Client: I'd like to learn what makes a binder better against one protein, by going through substitutions one variant at a time. What is the target, and where does the binder sit?
Target sequence: MLKIALVCRFGASTSIFAQRIAEAAGNRKMDVVVDAFPEDKLKSIYKQYDIVLFGPQIQYRLESILKEMPEDFTNYMNIEPQVFGMMDGETALNKALEKIEKA
Starting binder, 81 residues: MSSRRFYKRLFRRFKRRIFRIRRRAERRDISDRTRLFVLDTLDEYEVVLDAFIEDDDFSEEDLRRLYRRIRFILRVLERLV

Predicted starting complex, target first:
Amino acid sequence: MLKIALVCRFGASTSIFAQRIAEAAGNRKMDVVVDAFPEDKLKSIYKQYDIVLFGPQIQYRLESILKEMPEDFTNYMNIEPQVFGMMDGETALNKALEKIEKA
Amino acid sequence: MSSRRFYKRLFRRFKRRIFRIRRRAERRDISDRTRLFVLDTLDEYEVVLDAFIEDDDFSEEDLRRLYRRIRFILRVLERLV
């Protein structure tokens, strides 16, 4: 089972996008769980997930976030604004799988 | 006017609408959870709109779908504030 965490500033806006990623996984008959979290929960949850996807708005803070995270936080990526705006769960899932493979 | 320029103009109007909704969310007596949902959502879609305004790689179909999606989201957010 693959576990994906979506992170945005307050954790309030990304649940619909999480559903779109889960739908893409379901269409492929993949066992995937997608959960949304606010930034301030990242440190407490990242070890429970195979990858963290950062929402478009929080990306301006990424350097600051990474400086505060432990060294073992390496499986993460940014969601492109275009992918988020189109609710393109398929592309988001593909990119997440690709990142995990390269790790 | 090209369809790309037409949609970019509509997206700029959406940014002004976002500004107005944000002001209401910050000033109105609504629950903190509703306020955070509205502000969080507006912040994300402002970044999305900027990307689509700046980038020329999108098909007319993509622009139309995005326009309809954002129009719907903004209507929902307006009713919450």

Consultant: The target is the PTS sugar transporter subunit IIB from Holdemania filiformis, part of a bacterial system that couples sugar uptake to phosphorylation. Everything here, structures and outcomes alike, is computed; nothing has been measured in the laboratory.

The site has two characters. One side is a loop, target Phe10 to Thr14, rich in exposed backbone and hydroxyl groups. The other is a more greasy surface: target Pro56 and Gln57, then Pro81 to Met87. The binder's second helix covers most of it. In the starting model, binder Asp40 hydrogen-bonds to the loop, while Val47, Val48, Ala51 and Phe52 lie against the greasier side. The third helix adds Asp62, Leu66 and Arg69 near target Gly85 to Met87.

Client: Would a variant with Arg9 to Ser, Asp32 to Glu, Glu44 to Gln and Phe58 to Val bind the target better or worse than the starting design?

Consultant: Binder Arg9 and Asp32 touch nothing on the target. Glu44, in helix 2, hydrogen-bonds to the backbone of target Gln57 and lies against Gln57 and Phe84. Phe58, in a loop, rests on target Gln82. The prediction is better than the reference, so all four substitutions enter the parent sequence. Gln44 keeps the old contacts and adds a hydrogen bond to target Ser13, while Val58 loses Gln82. A neutral amide may suit this polar spot better than a charge, but the four changes came together and none can be credited alone.

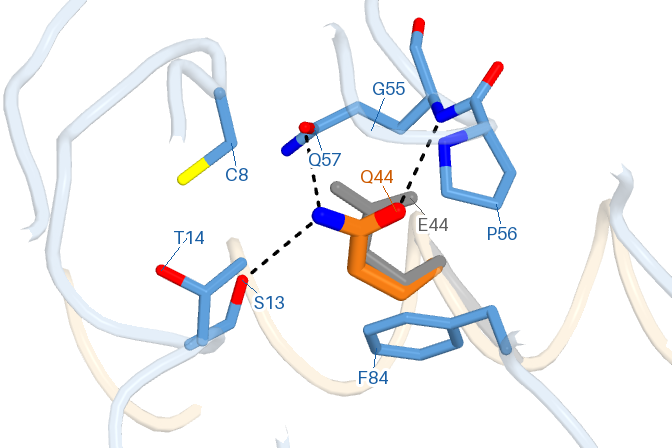
Glu44 to Gln in the binder, with the old side chain gray, the new one orange and the target's residues, among them Ser13, Gln57 and Phe84, in blue. Throughout, dashed lines are the polar contacts of just the one model drawn; the text goes by what most predictions agree on, which may be fewer bonds.

Client: From that new parent, does combining Asp40 to Gln, Asp62 to Trp and Leu66 to Met improve binding?

Consultant: In the parent, binder Asp40 hydrogen-bonds to the backbone of target Phe10, Gly11, Ala12 and Ser13, and to the side chains of Ser13 and Gln57. In helix 3, Asp62 touches target Met86 and Leu66 touches Gly85. The answer is no: binding is predicted to be much worse, and the parent stands. The model settles on no reliable bound arrangement, so there are no new contacts to read. Gln40 lacks the negative charge of Asp, which may weaken its hold on the loop, though the other two changes could share the blame.

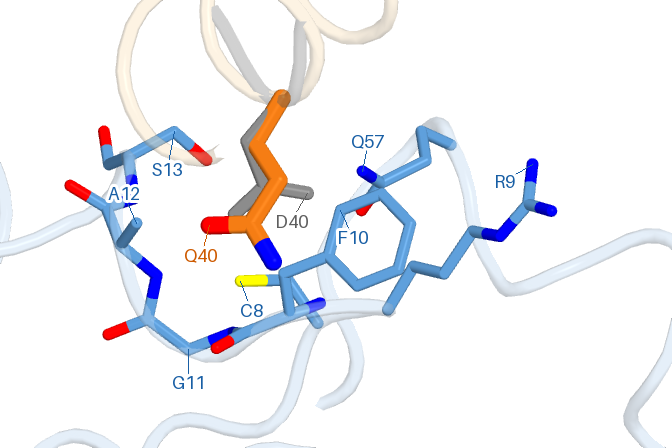
Asp40 to Gln, with the variant laid onto the parent's pose, near target Phe10, Ala12, Ser13 and Gln57.

Client: How would you characterise the impact of Leu36 to Met, Asp40 to Ile and Phe52 to Met on the bound state?

Consultant: All three sit in helix 2. Leu36 packs against target Phe10, Asp40 holds the loop as before, and Phe52 covers target Gln82 and Met86. The bound state is predicted to be strongly destabilised, and the parent is kept. Again the binder finds no dependable placement. Ile40 cannot form hydrogen bonds through its side chain, a likely part of the loss, but the effects of the two Met residues can't be separated from it.

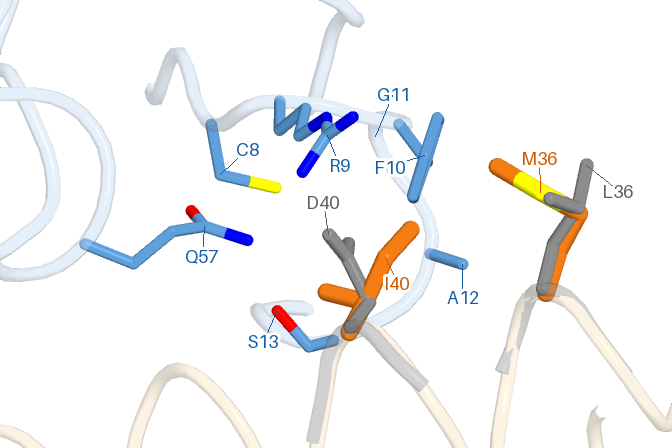
Asp40 to Ile and Leu36 to Met, with the variant laid onto the parent's pose, near target Phe10, Ala12 and Ser13.

Client: Now helix 3. Would Asp62 to Asn, Leu66 to Met and Arg69 to His together be better or worse than the parent?

Consultant: Asp62 touches target Met86 and Leu66 touches Gly85. Arg69 hydrogen-bonds to the backbone of Gly85 and lies along Met87, despite having the like charge of target Arg20 nearby. This variant is predicted to be far worse than the reference, so the parent is unchanged. Yet much of the contact survives: Asn62 still meets Met86, Met66 reaches both Gly85 and Met86, and His69 stays on Met87. What goes is the Arg69 hydrogen bond, along with some of Asp40's grip on Phe10 and Ala12. Those losses may contribute, but they hardly explain so large a drop.

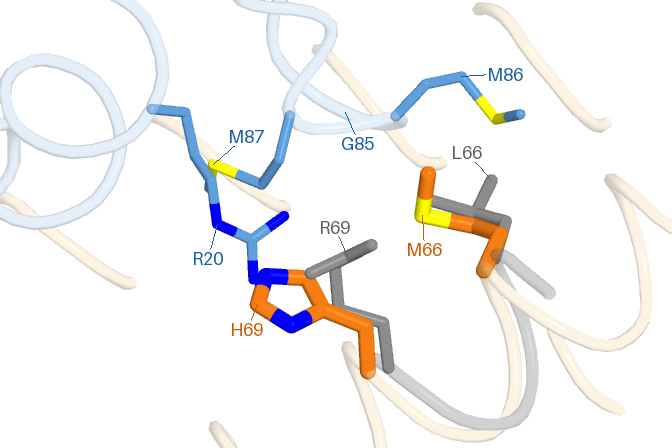
Arg69 to His and Leu66 to Met, near target Arg20, Gly85, Met86 and Met87.

Client: Does Phe37 to Ile, with Asp40 to Leu, Gln44 to Thr and Ala51 to His, improve binding to the target?

Consultant: Phe37 only grazes target Ala12. Asp40 anchors the loop, Gln44 hydrogen-bonds to Ser13 and to the backbone of Gln57, and Ala51 sits on Pro81. No, the variant is predicted to bind much worse, and the parent remains. No trustworthy complex emerges. Leu40 gives up Asp40's charge and hydrogen bonds, which is a plausible cause, though three other positions changed as well.

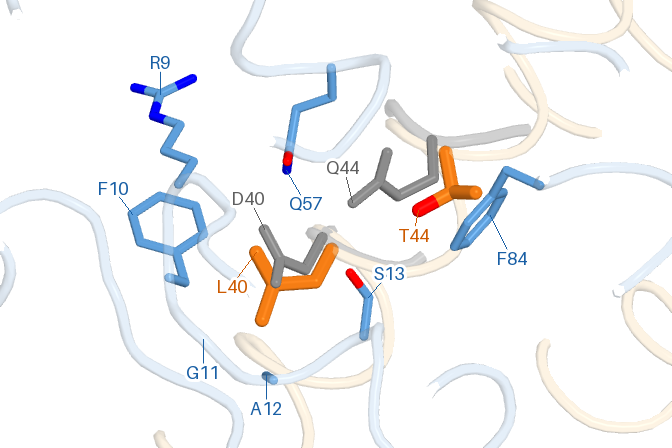
Asp40 to Leu and Gln44 to Thr, with the variant laid onto the parent's pose, near target Phe10, Ser13, Gln57 and Phe84.

Client: And Phe37 to Leu, Phe52 to Leu and Asp62 to Pro: what do they do to the bound state?

Consultant: Phe37 is the light contact on target Ala12, Phe52 covers Gln82 and Met86, and Asp62 touches Met86. The bound state is predicted to be heavily destabilised, so the parent carries on. Here the new contacts are visible. Leu37 still brushes Ala12, but Leu52 and Pro62 meet nothing on the target. Binder Tyr45 gains a hydrogen bond to the backbone of Gly85, while Asp40 loses two of its backbone bonds and Arg69 leaves Met87. Leu is smaller than Phe and not aromatic, which may be why position 52 falls short of the target.

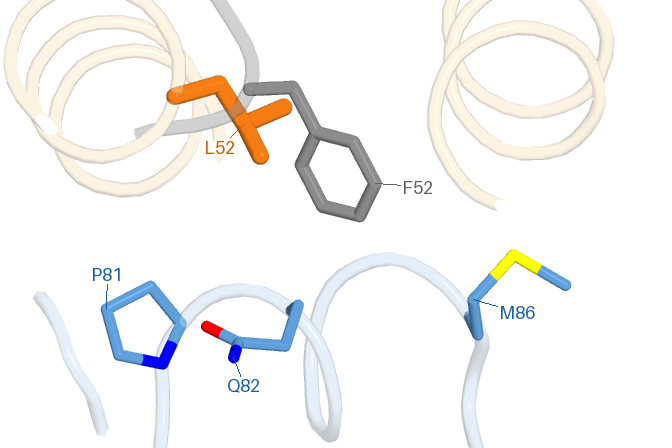
Phe52 to Leu, near target Pro81, Gln82 and Met86.

Client: Would Asp40 to Tyr, Thr41 to Ala, Asp55 to Gln and Asp62 to Ser give a better or worse binder?

Consultant: Asp40 is the loop anchor, and its neighbour Thr41 barely meets target Ser13. Asp55, in a loop, hydrogen-bonds to target Gln82, and Asp62 touches Met86. The prediction is worse than the reference by a wide margin, and the parent is retained. The modelled binding mode is too uncertain to interpret. Tyr40 is far bulkier than Asp and uncharged, so it probably fits poorly where Asp40 sat, but the set doesn't isolate it.

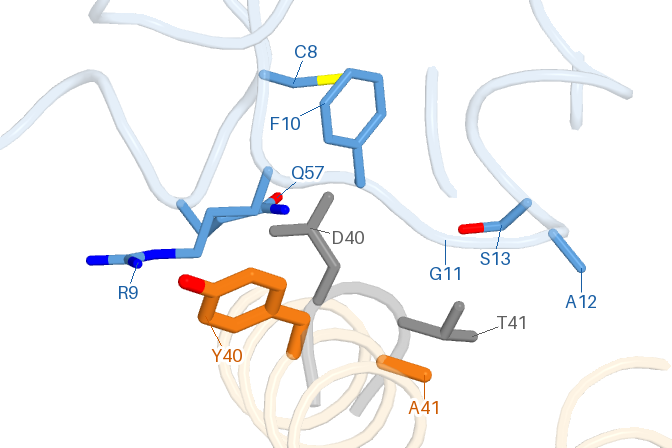
Asp40 to Tyr and Thr41 to Ala, near target Phe10, Ala12, Ser13 and Gln57.

Client: Does a greasier set, Leu36 to Ile, Gln44 to Phe, Val48 to Met and Leu66 to Ile, improve binding?

Consultant: Leu36 packs on target Phe10, Gln44 bonds to Ser13 and Gln57, Val48 lies on Pro81 and Gly85, and Leu66 meets Gly85. No, binding is predicted to be much worse; the parent holds. The model offers no firm pose. Phe44 cannot replace the hydrogen bonds of the Gln44 side chain, which may matter here, though the other three changes are just as much under suspicion.

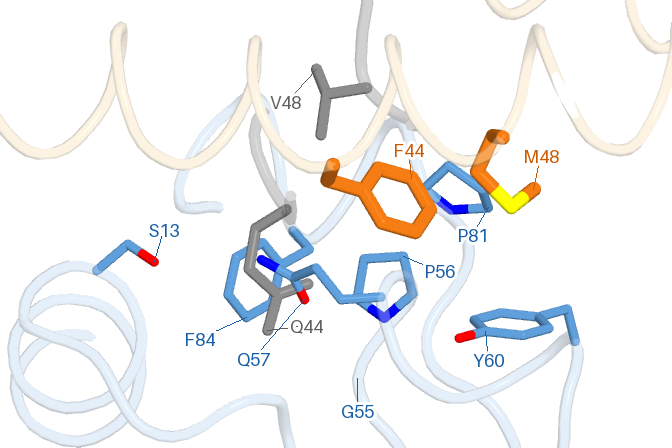
Gln44 to Phe and Val48 to Met, near target Ser13, Gln57, Pro81 and Phe84.

Client: How is the bound state affected by Tyr45 to Trp, Val48 to Ala, Leu66 to Lys and Arg69 to Met?

Consultant: Tyr45 packs on target Phe84, Val48 on Pro81 and Gly85, and Leu66 on Gly85. Arg69 bonds to the Gly85 backbone and covers Met87. The bound state is predicted to be greatly destabilised, so none of these is adopted. No new contacts can be read with confidence. Lys66 puts a charge where a greasy side chain was, a reasonable suspect; the result says little about Trp45 by itself.

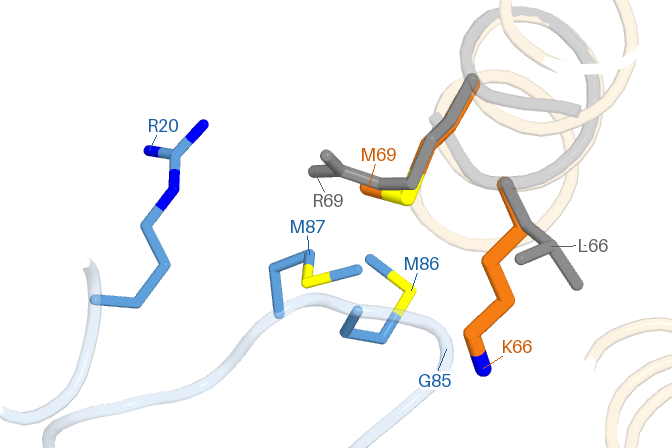
Arg69 to Met and Leu66 to Lys, with the variant laid onto the parent's pose, near target Arg20, Gly85, Met86 and Met87.

Client: Would Val47 to Met, Ala51 to Asn and Phe52 to Asn be better or worse than the parent?

Consultant: Val47 touches target Pro56 and Pro81, Ala51 touches Pro81, and Phe52 covers Gln82 and Met86. Far worse than the reference, according to the prediction, and the parent stays. Met47 now meets Pro56 and Gln57, Asn51 remains on Pro81, and Asn52 makes a hydrogen bond to Gln82 but no longer covers Met86. Tyr45 even gains contact with Gly85 and Met87. The likeliest weakness is a polar Asn52 where a large aromatic had covered greasy Met86.

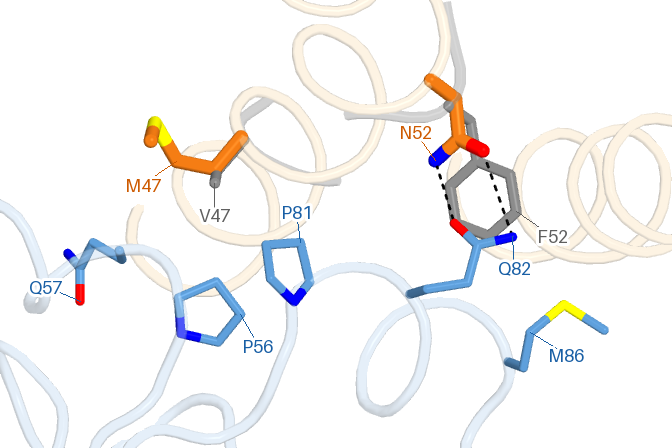
Val47 to Met and Phe52 to Asn, near target Pro56, Gln57, Gln82 and Met86.

Client: Does Leu36 to Met with Asp40 to Leu and Asp55 to Glu improve binding to the target?

Consultant: Leu36 is on target Phe10, Asp40 on the loop, and Asp55 hydrogen-bonded to Gln82. No, it is predicted to make binding much worse, and the parent is not replaced. The complex isn't modelled reliably. As with the earlier Leu at position 40, a greasy side chain can't supply the lost hydrogen bonds, although the accompanying changes differ and may add to the harm.

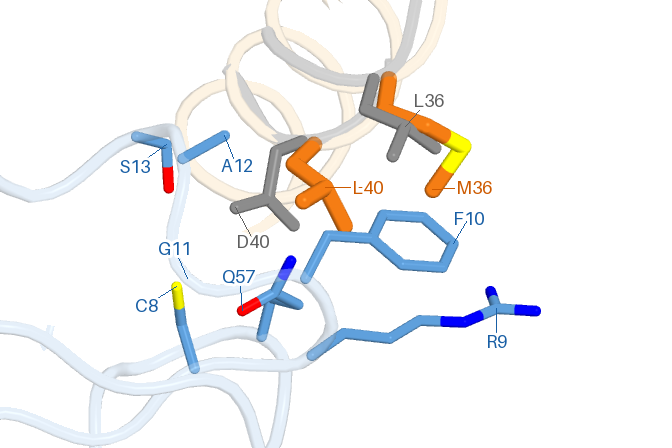
Asp40 to Leu and Leu36 to Met, with the variant laid onto the parent's pose, near target Phe10, Ala12, Ser13 and Gln57.

Client: What about a conservative set: Val48 to Leu, Phe52 to Met, Asp55 to Glu and Arg69 to Lys? How does the bound state respond?

Consultant: Val48 lies on target Pro81 and Gly85, Phe52 on Gln82 and Met86, Asp55 bonds to Gln82, and Arg69 bonds to the Gly85 backbone. The bound state is predicted to be severely destabilised, leaving the parent as it was. No credible pose is available for comparison. Charge is preserved at positions 55 and 69, so a change of charge can't be the reason; size and shape may be, but nothing shows at which position.

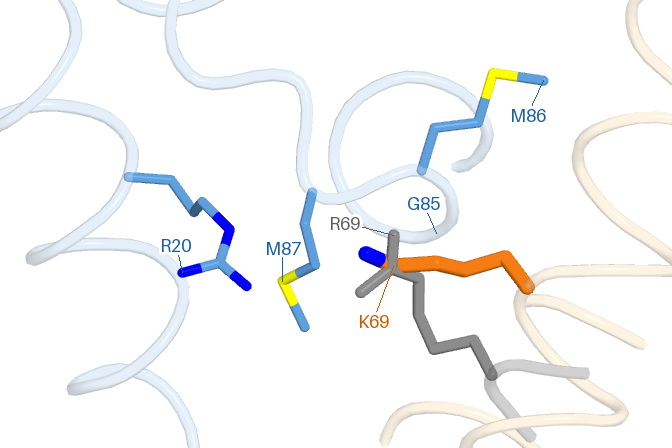
Arg69 to Lys, near target Arg20, Gly85, Met86 and Met87.

Client: Would Arg4 to Ala, Glu26 to Lys and Ile70 to Val bind better or worse than the parent?

Consultant: None of these three touches the target: Arg4 and Glu26 are in helix 1, and Ile70 is in helix 3. The prediction is better than the reference, and the three join the parent sequence. The new residues make no target contact either, so the interface doesn't explain the gain. An effect on the binder's own fold is possible, but unproven.

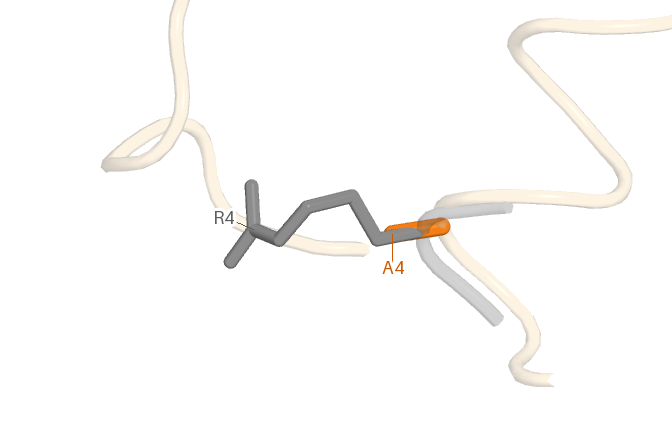
Arg4 to Ala, with no target residue close enough to be drawn.

Client: With that parent, does Leu36 to Met, Asp40 to Glu, Gln44 to Lys and Val47 to Lys improve binding?

Consultant: Leu36 packs on target Phe10, Asp40 and Gln44 make their hydrogen bonds around Ser13 and Gln57, and Val47 touches Pro56 and Pro81. No, this is predicted to be much worse, and the parent is kept. The binder again has no well-defined seat. Glu40 retains the negative charge but is longer than Asp, so charge alone may not be enough there. The two new Lys residues also bring charge to the interface, and the causes can't be pulled apart.

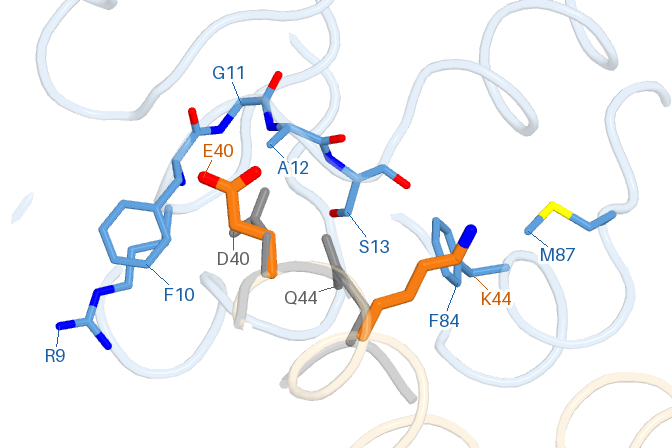
Asp40 to Glu and Gln44 to Lys, with the variant laid onto the parent's pose, near target Phe10, Ser13 and Phe84.

Client: How would you characterise Tyr45 to Trp with Glu46 to Asp and Arg68 to Glu?

Consultant: Tyr45 packs on target Phe84, while Glu46 and Arg68 make no target contact. The bound state is predicted to be stabilised, so this variant becomes the parent sequence. Trp45 spreads over Phe84, Gly85 and Met87. Leu66 also gains Met86, and Asp55 bonds to Gln82, although Val48 loses Pro81 and Gly85. The larger aromatic surface of Trp probably helps, but the other two substitutions can't be ruled out as contributors.

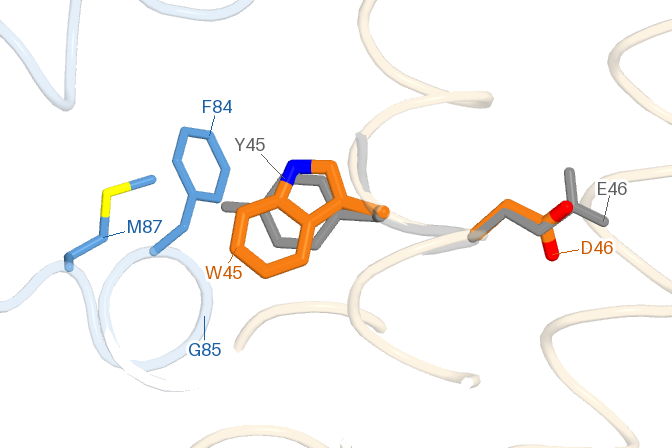
Tyr45 to Trp and Glu46 to Asp, near target Phe84, Gly85 and Met87.

Client: Would Phe37 to Ser, Gln44 to Ile, Val47 to Ile and Asp62 to Thr be better or worse than this parent?

Consultant: Phe37 now packs on target Ala12. Gln44 bonds to Ser13 and the Gln57 backbone and touches Pro56 and Phe84. Val47 lies on Pro56 and Gln57, and Asp62 on Met86. It is predicted to be worse than the reference, a clear loss, and the parent stays. Ser37 touches nothing. Ile44 keeps Gln57 and Phe84 but has no hydrogen bonds, Ile47 adds Pro81, and Thr62 still meets Met86. Asp40 also loses its bonds to the backbone of Ala12 and Ser13. Losing polar contacts around Ser13 is the likeliest reason, though no single change is isolated.

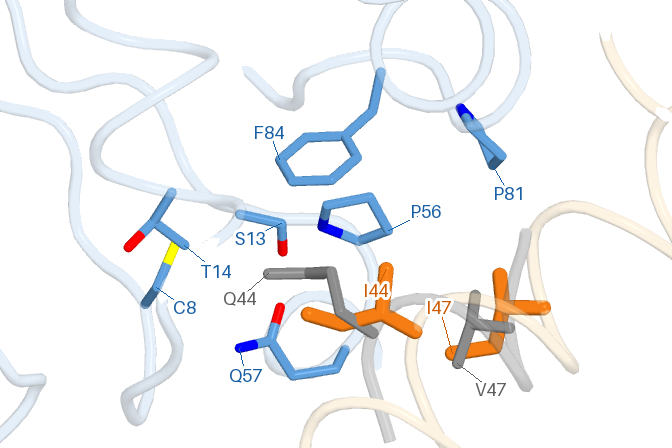
Gln44 to Ile and Val47 to Ile, near target Ser13, Pro56, Gln57 and Phe84.

Client: So which design comes out on top overall?

Consultant: The one carrying Trp45, Asp46 and Glu68 on top of the two earlier sets of accepted changes. It is predicted to be far better than the starting design, with a confidently modelled interface.
Final binder: MSSARFYKSLFRRFKRRIFRIRRRAKRRDISERTRLFVLDTLDQWDVVLDAFIEDDDVSEEDLRRLYERVRFILRVLERLV

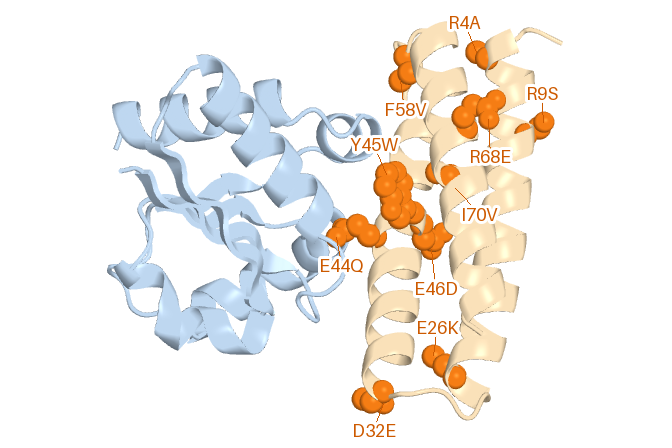
The whole final complex, with the target pale blue, the binder pale orange and the side chains that differ from the start shown as orange spheres.

Client: What, then, does this target want from a binder?

Consultant: The predictions favor a short acidic side chain at binder position 40, facing the target's Phe10 to Ser13 loop. Gln, Glu, Ile, Leu and Tyr there all came with large losses, though always alongside other changes. Next to it, position 44 seems to want a neutral side chain that can hydrogen-bond to Ser13 and Gln57; sets with Thr, Phe, Lys or Ile fared worse, so polarity alone may not suffice.

On the greasier side, a broad aromatic suits position 45, against Phe84, Gly85 and Met87. Trp appears in both a losing and a winning set, so its surroundings matter. Phe52 looks worth keeping over Gln82 and Met86, since sets with Met, Leu or Asn there all lost. Leu36 on Phe10, Leu66 on Gly85 and Met86, and the small residues Val47 and Ala51 near Pro56, Gln57 and Pro81 are also best left alone on present evidence. So is Arg69: despite target Arg20 nearby, sets replacing it with His, Met or Lys all did much worse.

What to avoid is greasy side chains facing the loop, polar or charged ones over Met86 and Gly85, and several simultaneous changes to contact residues. Finally, changes away from the interface can accompany a predicted gain, even when the contacts can't say why. Testing substitutions singly would show which of these lessons stand on their own.